The target was glutaredoxin 2 from Actinomycetes, with this sequence: MKATLGITLIGRQGCHLCEEAQNILAGVIARFAAENPLIEYVIDDVDVDSDLELRDKYSDEVPVLLINGQQVAFLKFDADRIYSRLGDFAKN

The starting design was a 90-residue helical minibinder: NERDLRRIREVEELFREVRRIVRDPERLRRMTLDSLEQLFDISEDAIREIRELIRRLPSKRRRLRRLLRRAERAKRRVAREIREKRRREQ

Predicted complex (target, then binder):
């Protein structure tokens, strides 16, 4: 059975924490994909200020990482924790 | 050096966001235990970073000690919410 991971990074322009999070996430995704080659990825970078509902929900927590719609990390990303969570979602 | 100065700005930015969260009691109450524990761990790591920067940058000590006091207060507030949430969920 082929798993699909929906990965959404919610951030803001000019946000240093968001830039750091994107760098960490990019490295984690690359590592995970190399070790799990049969997984499909849908990757979105979203500006929290582009949508009123996103702003209401996430504006004070950016950067926010969603995997398959679930919030997994916010503010400061931990590469190993995110890698582990990608594995969890890939099994489900 | 420039790397250390960047580290200061990064930690200050981080605690600006943490403080915004902890100053909103309703938001803290709605957070999951997992998110609160993440916030606590983030705060602990950042406090460790601040203490290292205090040692490395004597000229910035006043600024960093103010940040440290605020960071420790925020961490304690998160810890209190974790304890309260665990009690409610027993």
């Amino acid at each position: 059975m082929k798993a699909t991971l929906g990965i959404t990074l919610i951030g803001r322009q000019g946000c240093h924490l968001c830039e750091e999070a994107q760098n960490i996430l990019a490295g984690v995704i690359a590592r995970f994909a190399a070790e799990n080659p049969l997984i499909e990825y849908v990757i979105d970078d979203v500006d929290v200020d582009s949508d009123l509902e996103l702003r209401d929900k996430y504006s004070d927590e950016v950067p926010v990482l969603l995997i398959n719609g679930q919030q997994v990390a916010f503010l400061k990303f931990d590469a190993d924790r995110i890698y582990s969570r990608l594995g969890d979602f890939a099994k489900n | 050096n420039e790397r250390d100065l960047r580290r200061i700005r990064e930690v200050e930015e981080l605690f600006r966001e943490v403080r915004r969260i902890v100053r909103d009691p309703e938001r803290l109450r709605r957070m999951t235990l997992d998110s609160l524990e993440q916030l606590f761990d983030i705060s602990e790591d950042a406090i460790r970073e601040i203490r290292e920067l205090i040692r490395r940058l004597p000229s910035k000590r006043r600024r960093l000690r103010r940040l440290l006091r605020r960071a420790e207060r925020a961490k304690r507030r998160v810890a209190r919410e974790i304890r309260e949430k665990r009690r409610r969920e027993q």

The binder met the target mainly through its first and third helices. Helix 1 lay against the target's Leu17 and Leu75, with binder Glu10 near the like charge of target Glu20. Helix 3 covered the target's Phe74 and reached Val72, Lys76 and Arg81. From helix 2, binder Arg27 formed salt bridges with the target's Asp60 and Glu61. Every structure and binding effect described here was computed, not measured.

## Candidate 1: Q38M

The first substitution, Q38M in helix 3, was predicted to bind worse. Binder Gln38 had hydrogen-bonded to the backbone of target Val72 and touched Phe74 and Arg81. Methionine spread along the target from Gln71 to Phe74 but gave up the hydrogen bond and Arg81, suggesting that extra packing could not replace the amide. The starting design remained the parent sequence.

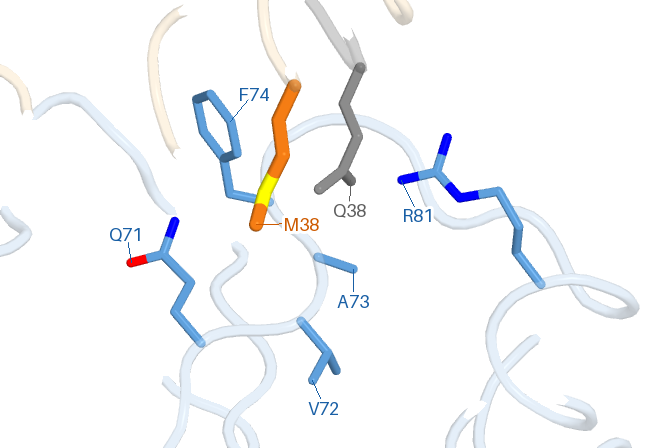
Q38M is shown beside target Val72, Phe74 and Arg81, with the old side chain gray, the new one orange and the target's residues blue. Here and below, any dashes link polar atoms that lie close in one sampled model; some don't hold up in repeat predictions, and the text doesn't count them.

## Candidate 2: E13W

With E13W, the modelled interface deteriorated. Glu13, in the binder's first helix, had rested against target Leu17, whereas tryptophan touched His16 instead. The bulky ring may have been unable to occupy the same space, and it was not kept.

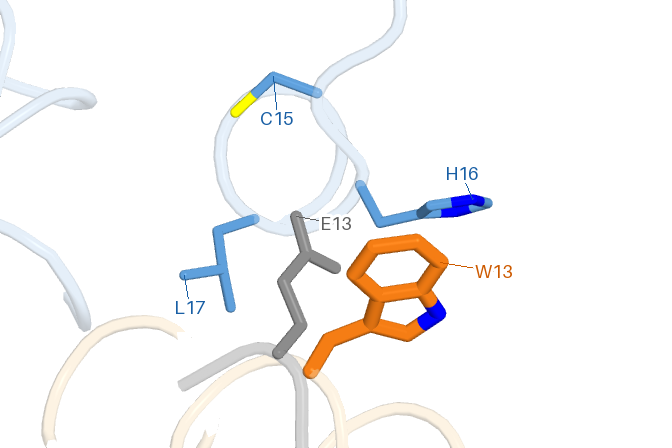
E13W is shown with target Cys15, His16 and Leu17.

## Candidate 3: D34Y

D34Y was strongly disfavored by the calculation. Binder Asp34, in helix 3, had formed a salt bridge with target Arg81. With tyrosine there, the complex could not be modelled reliably, so its contacts were unknown. Losing the charge pair was a plausible cause, as was the added bulk. Aspartate stayed.

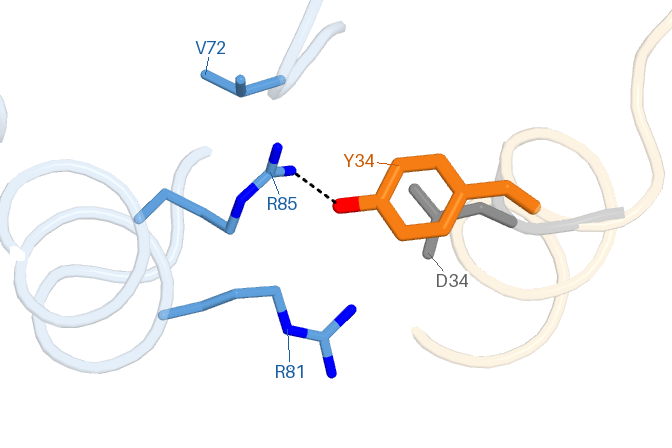
D34Y is shown near target Val72, Arg81 and Arg85.

## Candidate 4: R9P and R20K

Together, R9P and R20K were predicted to stabilize the complex. Both lay in binder helix 1. Neither arginine nor proline at position 9 made a lasting target contact, and lysine lost the faint contact of Arg20 with target Asp60. The contacts did not explain the gain, and neither substitution could be credited alone. Both entered the parent sequence.

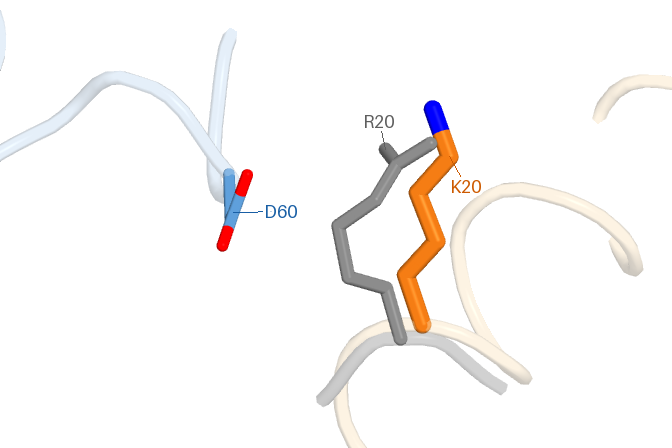
R20K is shown with target Asp60.

## Candidate 5: Q38E

Q38E was expected to hurt considerably. In the new parent, binder Gln38 hydrogen-bonded to both the target's Val72 backbone and Arg81. Glutamate might have seemed a natural partner for that arginine, yet it kept only the Phe74 contact, and binder Asp34 lost its own salt bridge to Arg81. A carboxylate cannot donate hydrogen bonds as an amide does, and it may also have repelled Asp34. Glutamine was retained.

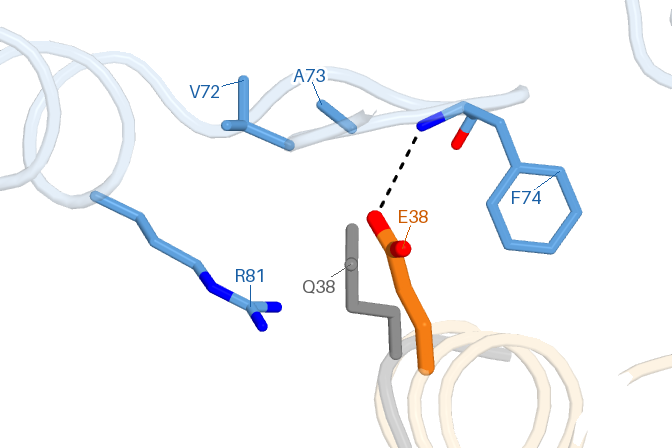
Q38E is shown among target Val72, Ala73, Phe74 and Arg81.

## Candidate 6: E10Q

E10Q left predicted binding about the same. In this parent, Glu10 of binder helix 1 had no persistent contact with the target, and glutamine made none either. Simply removing the charge apparently offered nothing, so the parent stood.

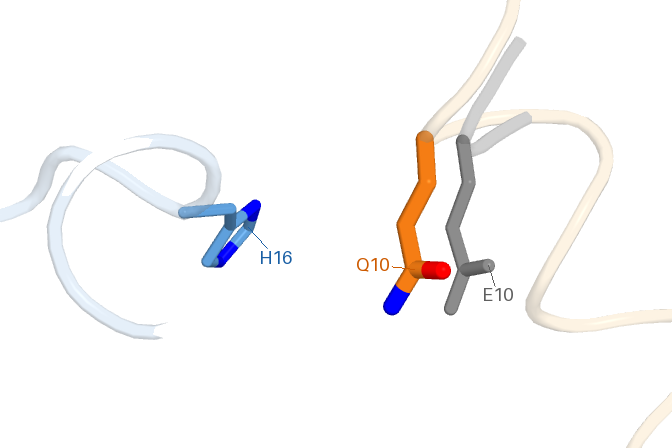
E10Q is shown near target His16.

## Candidate 7: E10Y

At the same position, E10Y improved the modelled interface. Tyrosine lay against the target's His16, Leu17 and Glu20 and hydrogen-bonded to Glu20. Along the same binder helix, Arg7 gained a salt bridge to Glu20, Glu13 a hydrogen bond to the His16 backbone, and Leu14 a contact with Lys76. Since glutamine had made no difference, the benefit probably came from the ring's reach and surface. Tyr10 was carried forward.

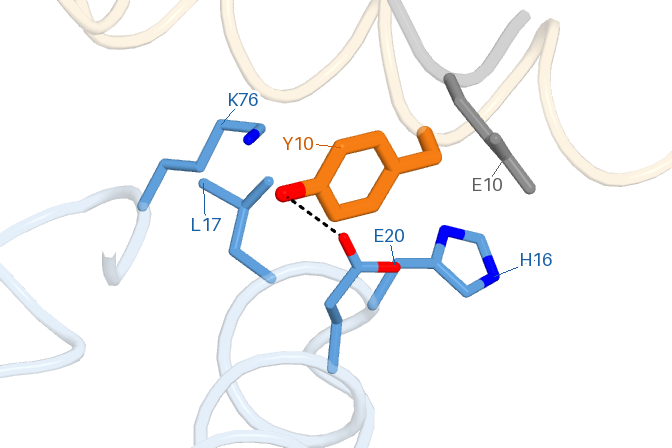
E10Y is shown with target His16, Leu17, Glu20 and Lys76.

## Candidate 8: I42E

The candidate carrying I42E was predicted to bind much worse. Ile42, in binder helix 3, had leaned against target Lys76. Glutamate still touched that lysine but formed no salt bridge, while binder Tyr10 lost its hydrogen bond to Glu20 and Ser35 lost contact with Phe74. The position seemed to need a nonpolar surface against the lysine's hydrocarbon stem, and isoleucine stayed.

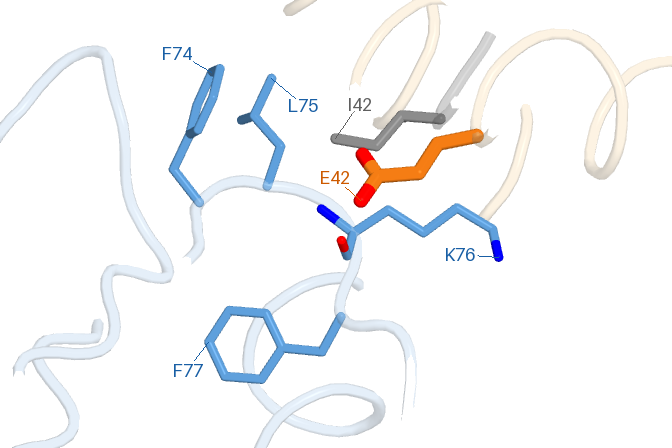
I42E is shown beside target Phe74, Leu75, Lys76 and Phe77.

## Candidate 9: R7T and L14I

The calculation disfavored R7T combined with L14I, both in binder helix 1. Threonine lost the salt bridge from Arg7 to target Glu20. Leu14 had spanned the target's Leu17 and Lys76, but isoleucine reached only Lys76. Binder Tyr10 also lost its hydrogen bond, and Glu13 its hold on target His16. Either substitution could have loosened the helix, and both were dropped.

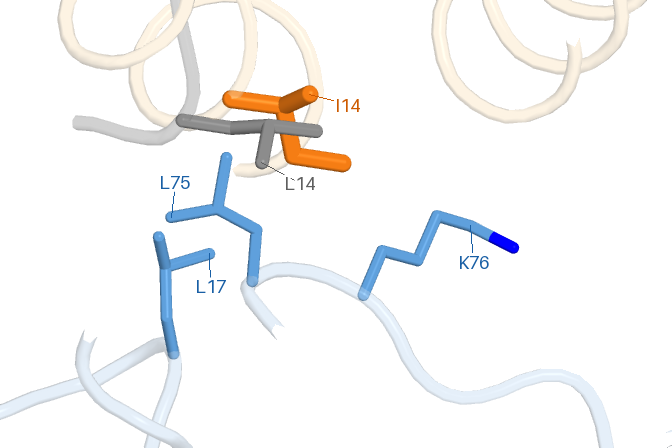
L14I is shown with target Leu17, Leu75 and Lys76.

## Candidate 10: L14M and Q38L

Pairing L14M with Q38L was predicted to destabilize the complex severely. Methionine kept target Lys76 but lost Leu17. Leucine at binder position 38 lay along Gln71 to Phe74 and left Arg81, much as methionine had there earlier. Binder Arg7 and Tyr10 both lost target Glu20. With two helices changed at once, the cost could not be divided, and the parent was unchanged.

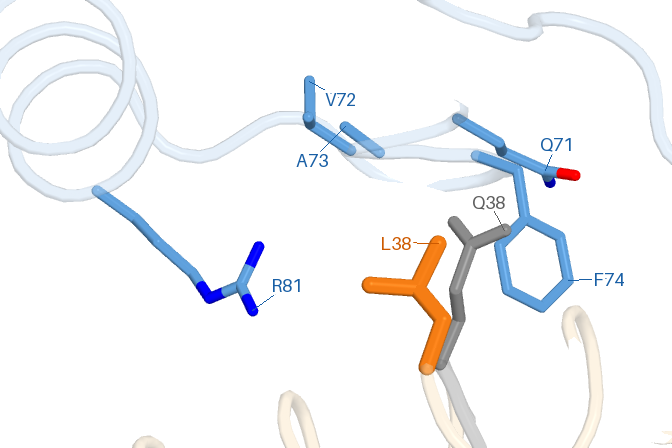
Q38L is shown with target Gln71 to Phe74 and Arg81, with the old binder laid onto the new pose.

## Candidate 11: A46M

A46M was expected to help. Neither alanine nor methionine at this helix 3 position touched the target consistently. Elsewhere, binder Glu17 gained contact with target Leu17 and binder Asp45 with Lys76, although Tyr10 lost its hydrogen bond to Glu20. The effect was presumably indirect, perhaps through the way the binder's helices settled together. Met46 joined the parent sequence.

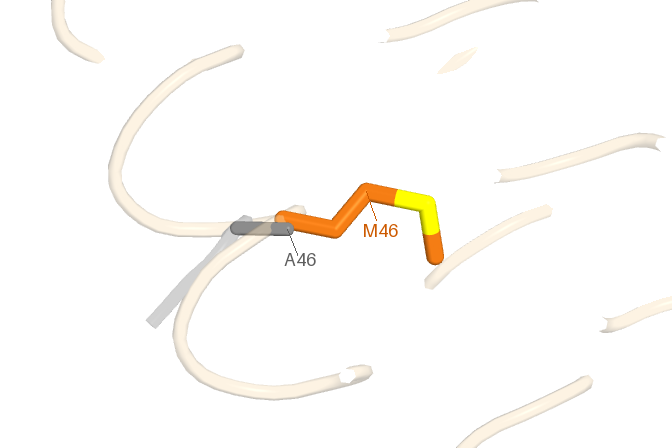
A46M is shown, with no target residue close enough to be drawn.

## Candidate 12: L14I

Made alone on this parent, L14I caused the modelled interface to deteriorate sharply. Isoleucine touched the target's Leu17 and Lys76 just as leucine had, but binder Tyr10 and Glu13 both lost His16. A new hydrogen bond from binder Arg27 to the target's Asp60 backbone did not compensate. Branching nearer the backbone may have changed how helix 1 was seated. Leucine stayed.

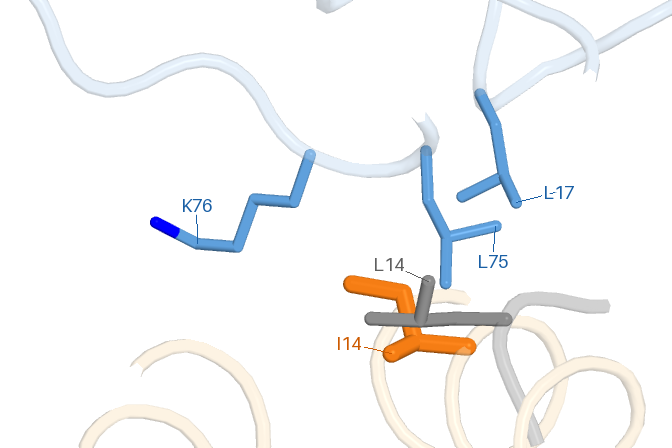
L14I is shown between target Leu17, Leu75 and Lys76.

## Candidate 13: E17K and V18I

E17K with V18I made little difference to predicted binding. In binder helix 1, lysine kept the glutamate's contacts with target Leu17 and Leu75 but approached the like charge of Arg12. Isoleucine, like valine, only grazed Leu75. Binder Lys20 gained a salt bridge to target Asp60, and Tyr10 recovered its hydrogen bond. Gains and costs may have cancelled, and neither substitution was adopted.

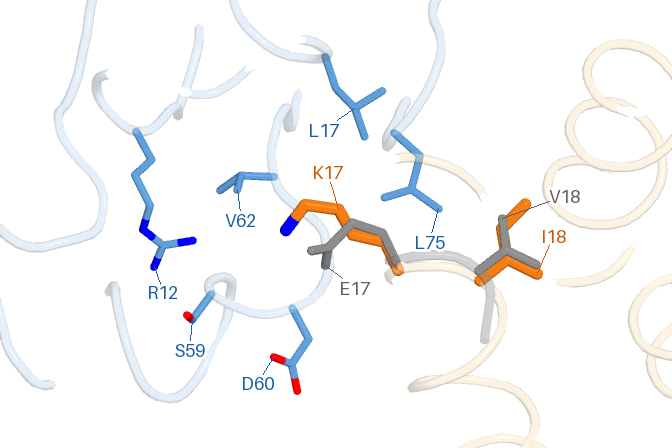
E17K and V18I are shown with target Arg12, Leu17, Asp60 and Leu75.

## Candidate 14: I8Y

The calculation was essentially indifferent to I8Y. Position 8 of binder helix 1 made no sustained target contact with either side chain. Unlike the tyrosine at position 10, this one apparently had no target surface within reach, and it was not kept.

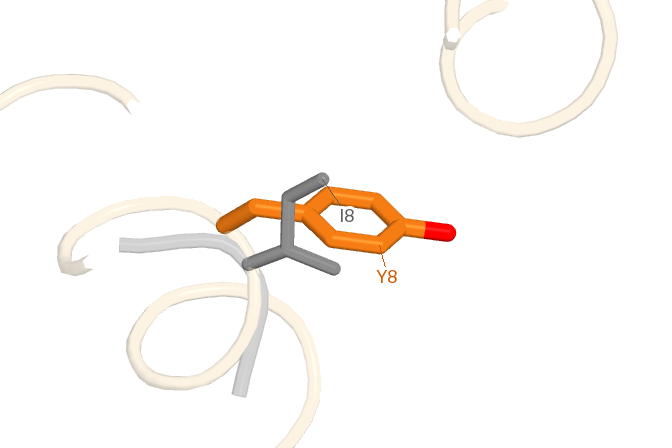
I8Y is shown, with no target residue near enough to appear.

## Candidate 15: Q38R and L39G

With Q38R and L39G, the binder was predicted to bind far worse. Arginine placed a positive charge beside target Arg81 and lost both the hydrogen bond to it and the Phe74 contact. Binder Leu39 had also rested on Phe74, which glycine hardly reached. Repulsion, lost packing and a more flexible helix 3 could each have contributed. Both substitutions were discarded.

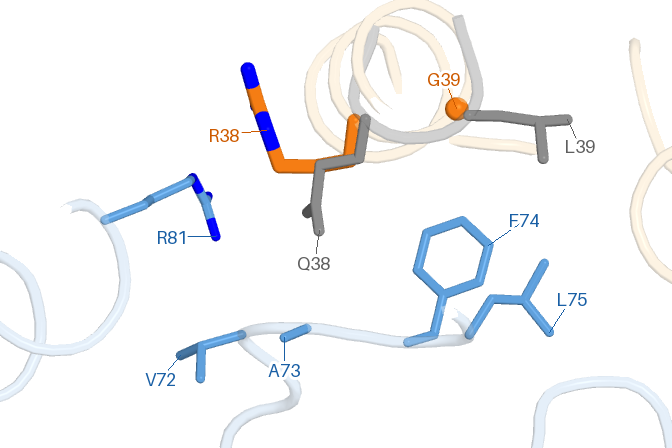
Q38R and L39G are shown with target Val72, Phe74, Leu75 and Arg81.

## Candidate 16: L14F and D45Q

L14F together with D45Q was heavily disfavored in the calculation. Phenylalanine added target Leu75 to the Leu17 and Lys76 contacts of leucine. Glutamine still touched Lys76 but lacked aspartate's complementary charge. Binder Glu17 lost target Leu17, while Arg27, Met31 and Met46 gained contacts. The contacts did not explain so large a drop, though crowding or the lost charge may have mattered. The parent stood.

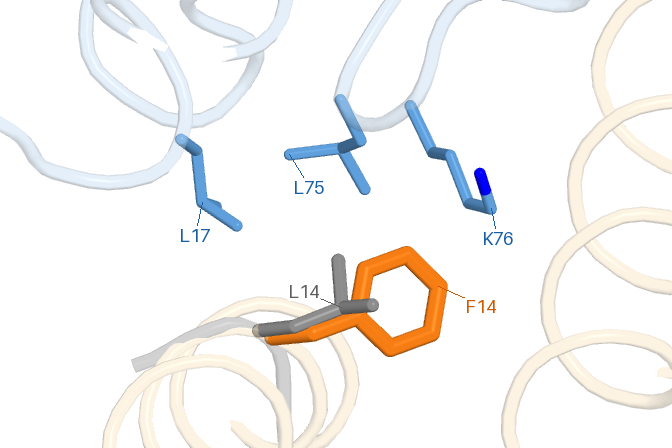
L14F is shown against target Leu17, Leu75 and Lys76.

## Candidate 17: K20H

K20H left the modelled interface about as good as before. Lys20, in binder helix 1, had only brushed target Asp60, whereas histidine lay against it and formed a hydrogen bond. That peripheral bond may have been worth little in competition with water, and lysine was retained.

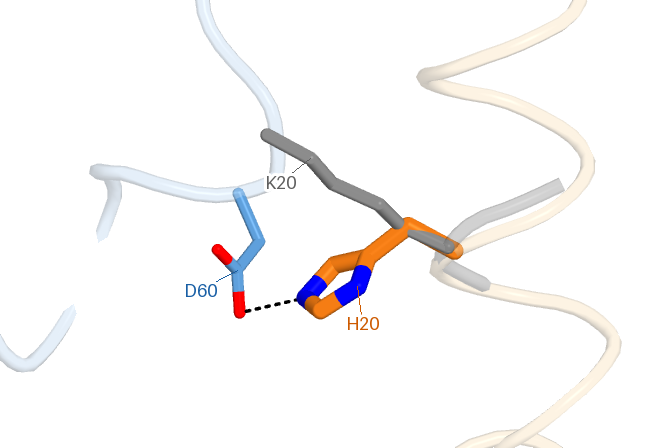
K20H is shown with target Asp60.

## The resulting design

Candidate 11, carrying R9P, E10Y, R20K and A46M, was the best overall. Its interface was modelled with confidence, and it was predicted to bind far better than the starting design.

Its sequence was: NERDLRRIPYVEELFREVRKIVRDPERLRRMTLDSLEQLFDISEDMIREIRELIRRLPSKRRRLRRLLRRAERAKRRVAREIREKRRREQ

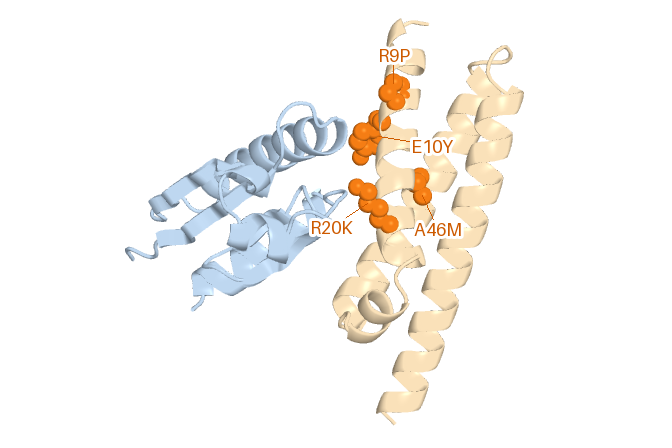
The whole final complex is shown with the target pale blue, the binder pale orange and the side chains that differ from the start as orange spheres.

## What the target wanted

On binder helix 1, the predictions favored an aromatic side chain at position 10, with tyrosine covering the target's His16, Leu17 and Glu20. They favored leucine at position 14, between target Leu17 and Lys76, since every candidate replacing it fared worse, though only isoleucine was tried alone. Binder Glu13 against His16 and Leu17 was preferred to tryptophan. Binder Arg7 and Arg27 paired with target Glu20 and Glu61, respectively, but were never tested individually.

On helix 3, the predictions favored an acid at position 34 for target Arg81, a neutral amide at 38 beside Phe74 and Arg81, and a nonpolar side chain at 42 against Lys76. Binder Ser35 and Leu39 completed the cover over Phe74, and Asp45 adjoined Lys76. Methionine at 46 was favored without a steady target contact of its own.

The changes to avoid, by these calculations, were tyrosine at binder position 34, charged or purely hydrophobic replacements at 38, an acid at 42 and reshaping at 14. Added bulk at position 8 and a new bond from position 20 to target Asp60 brought no predicted benefit.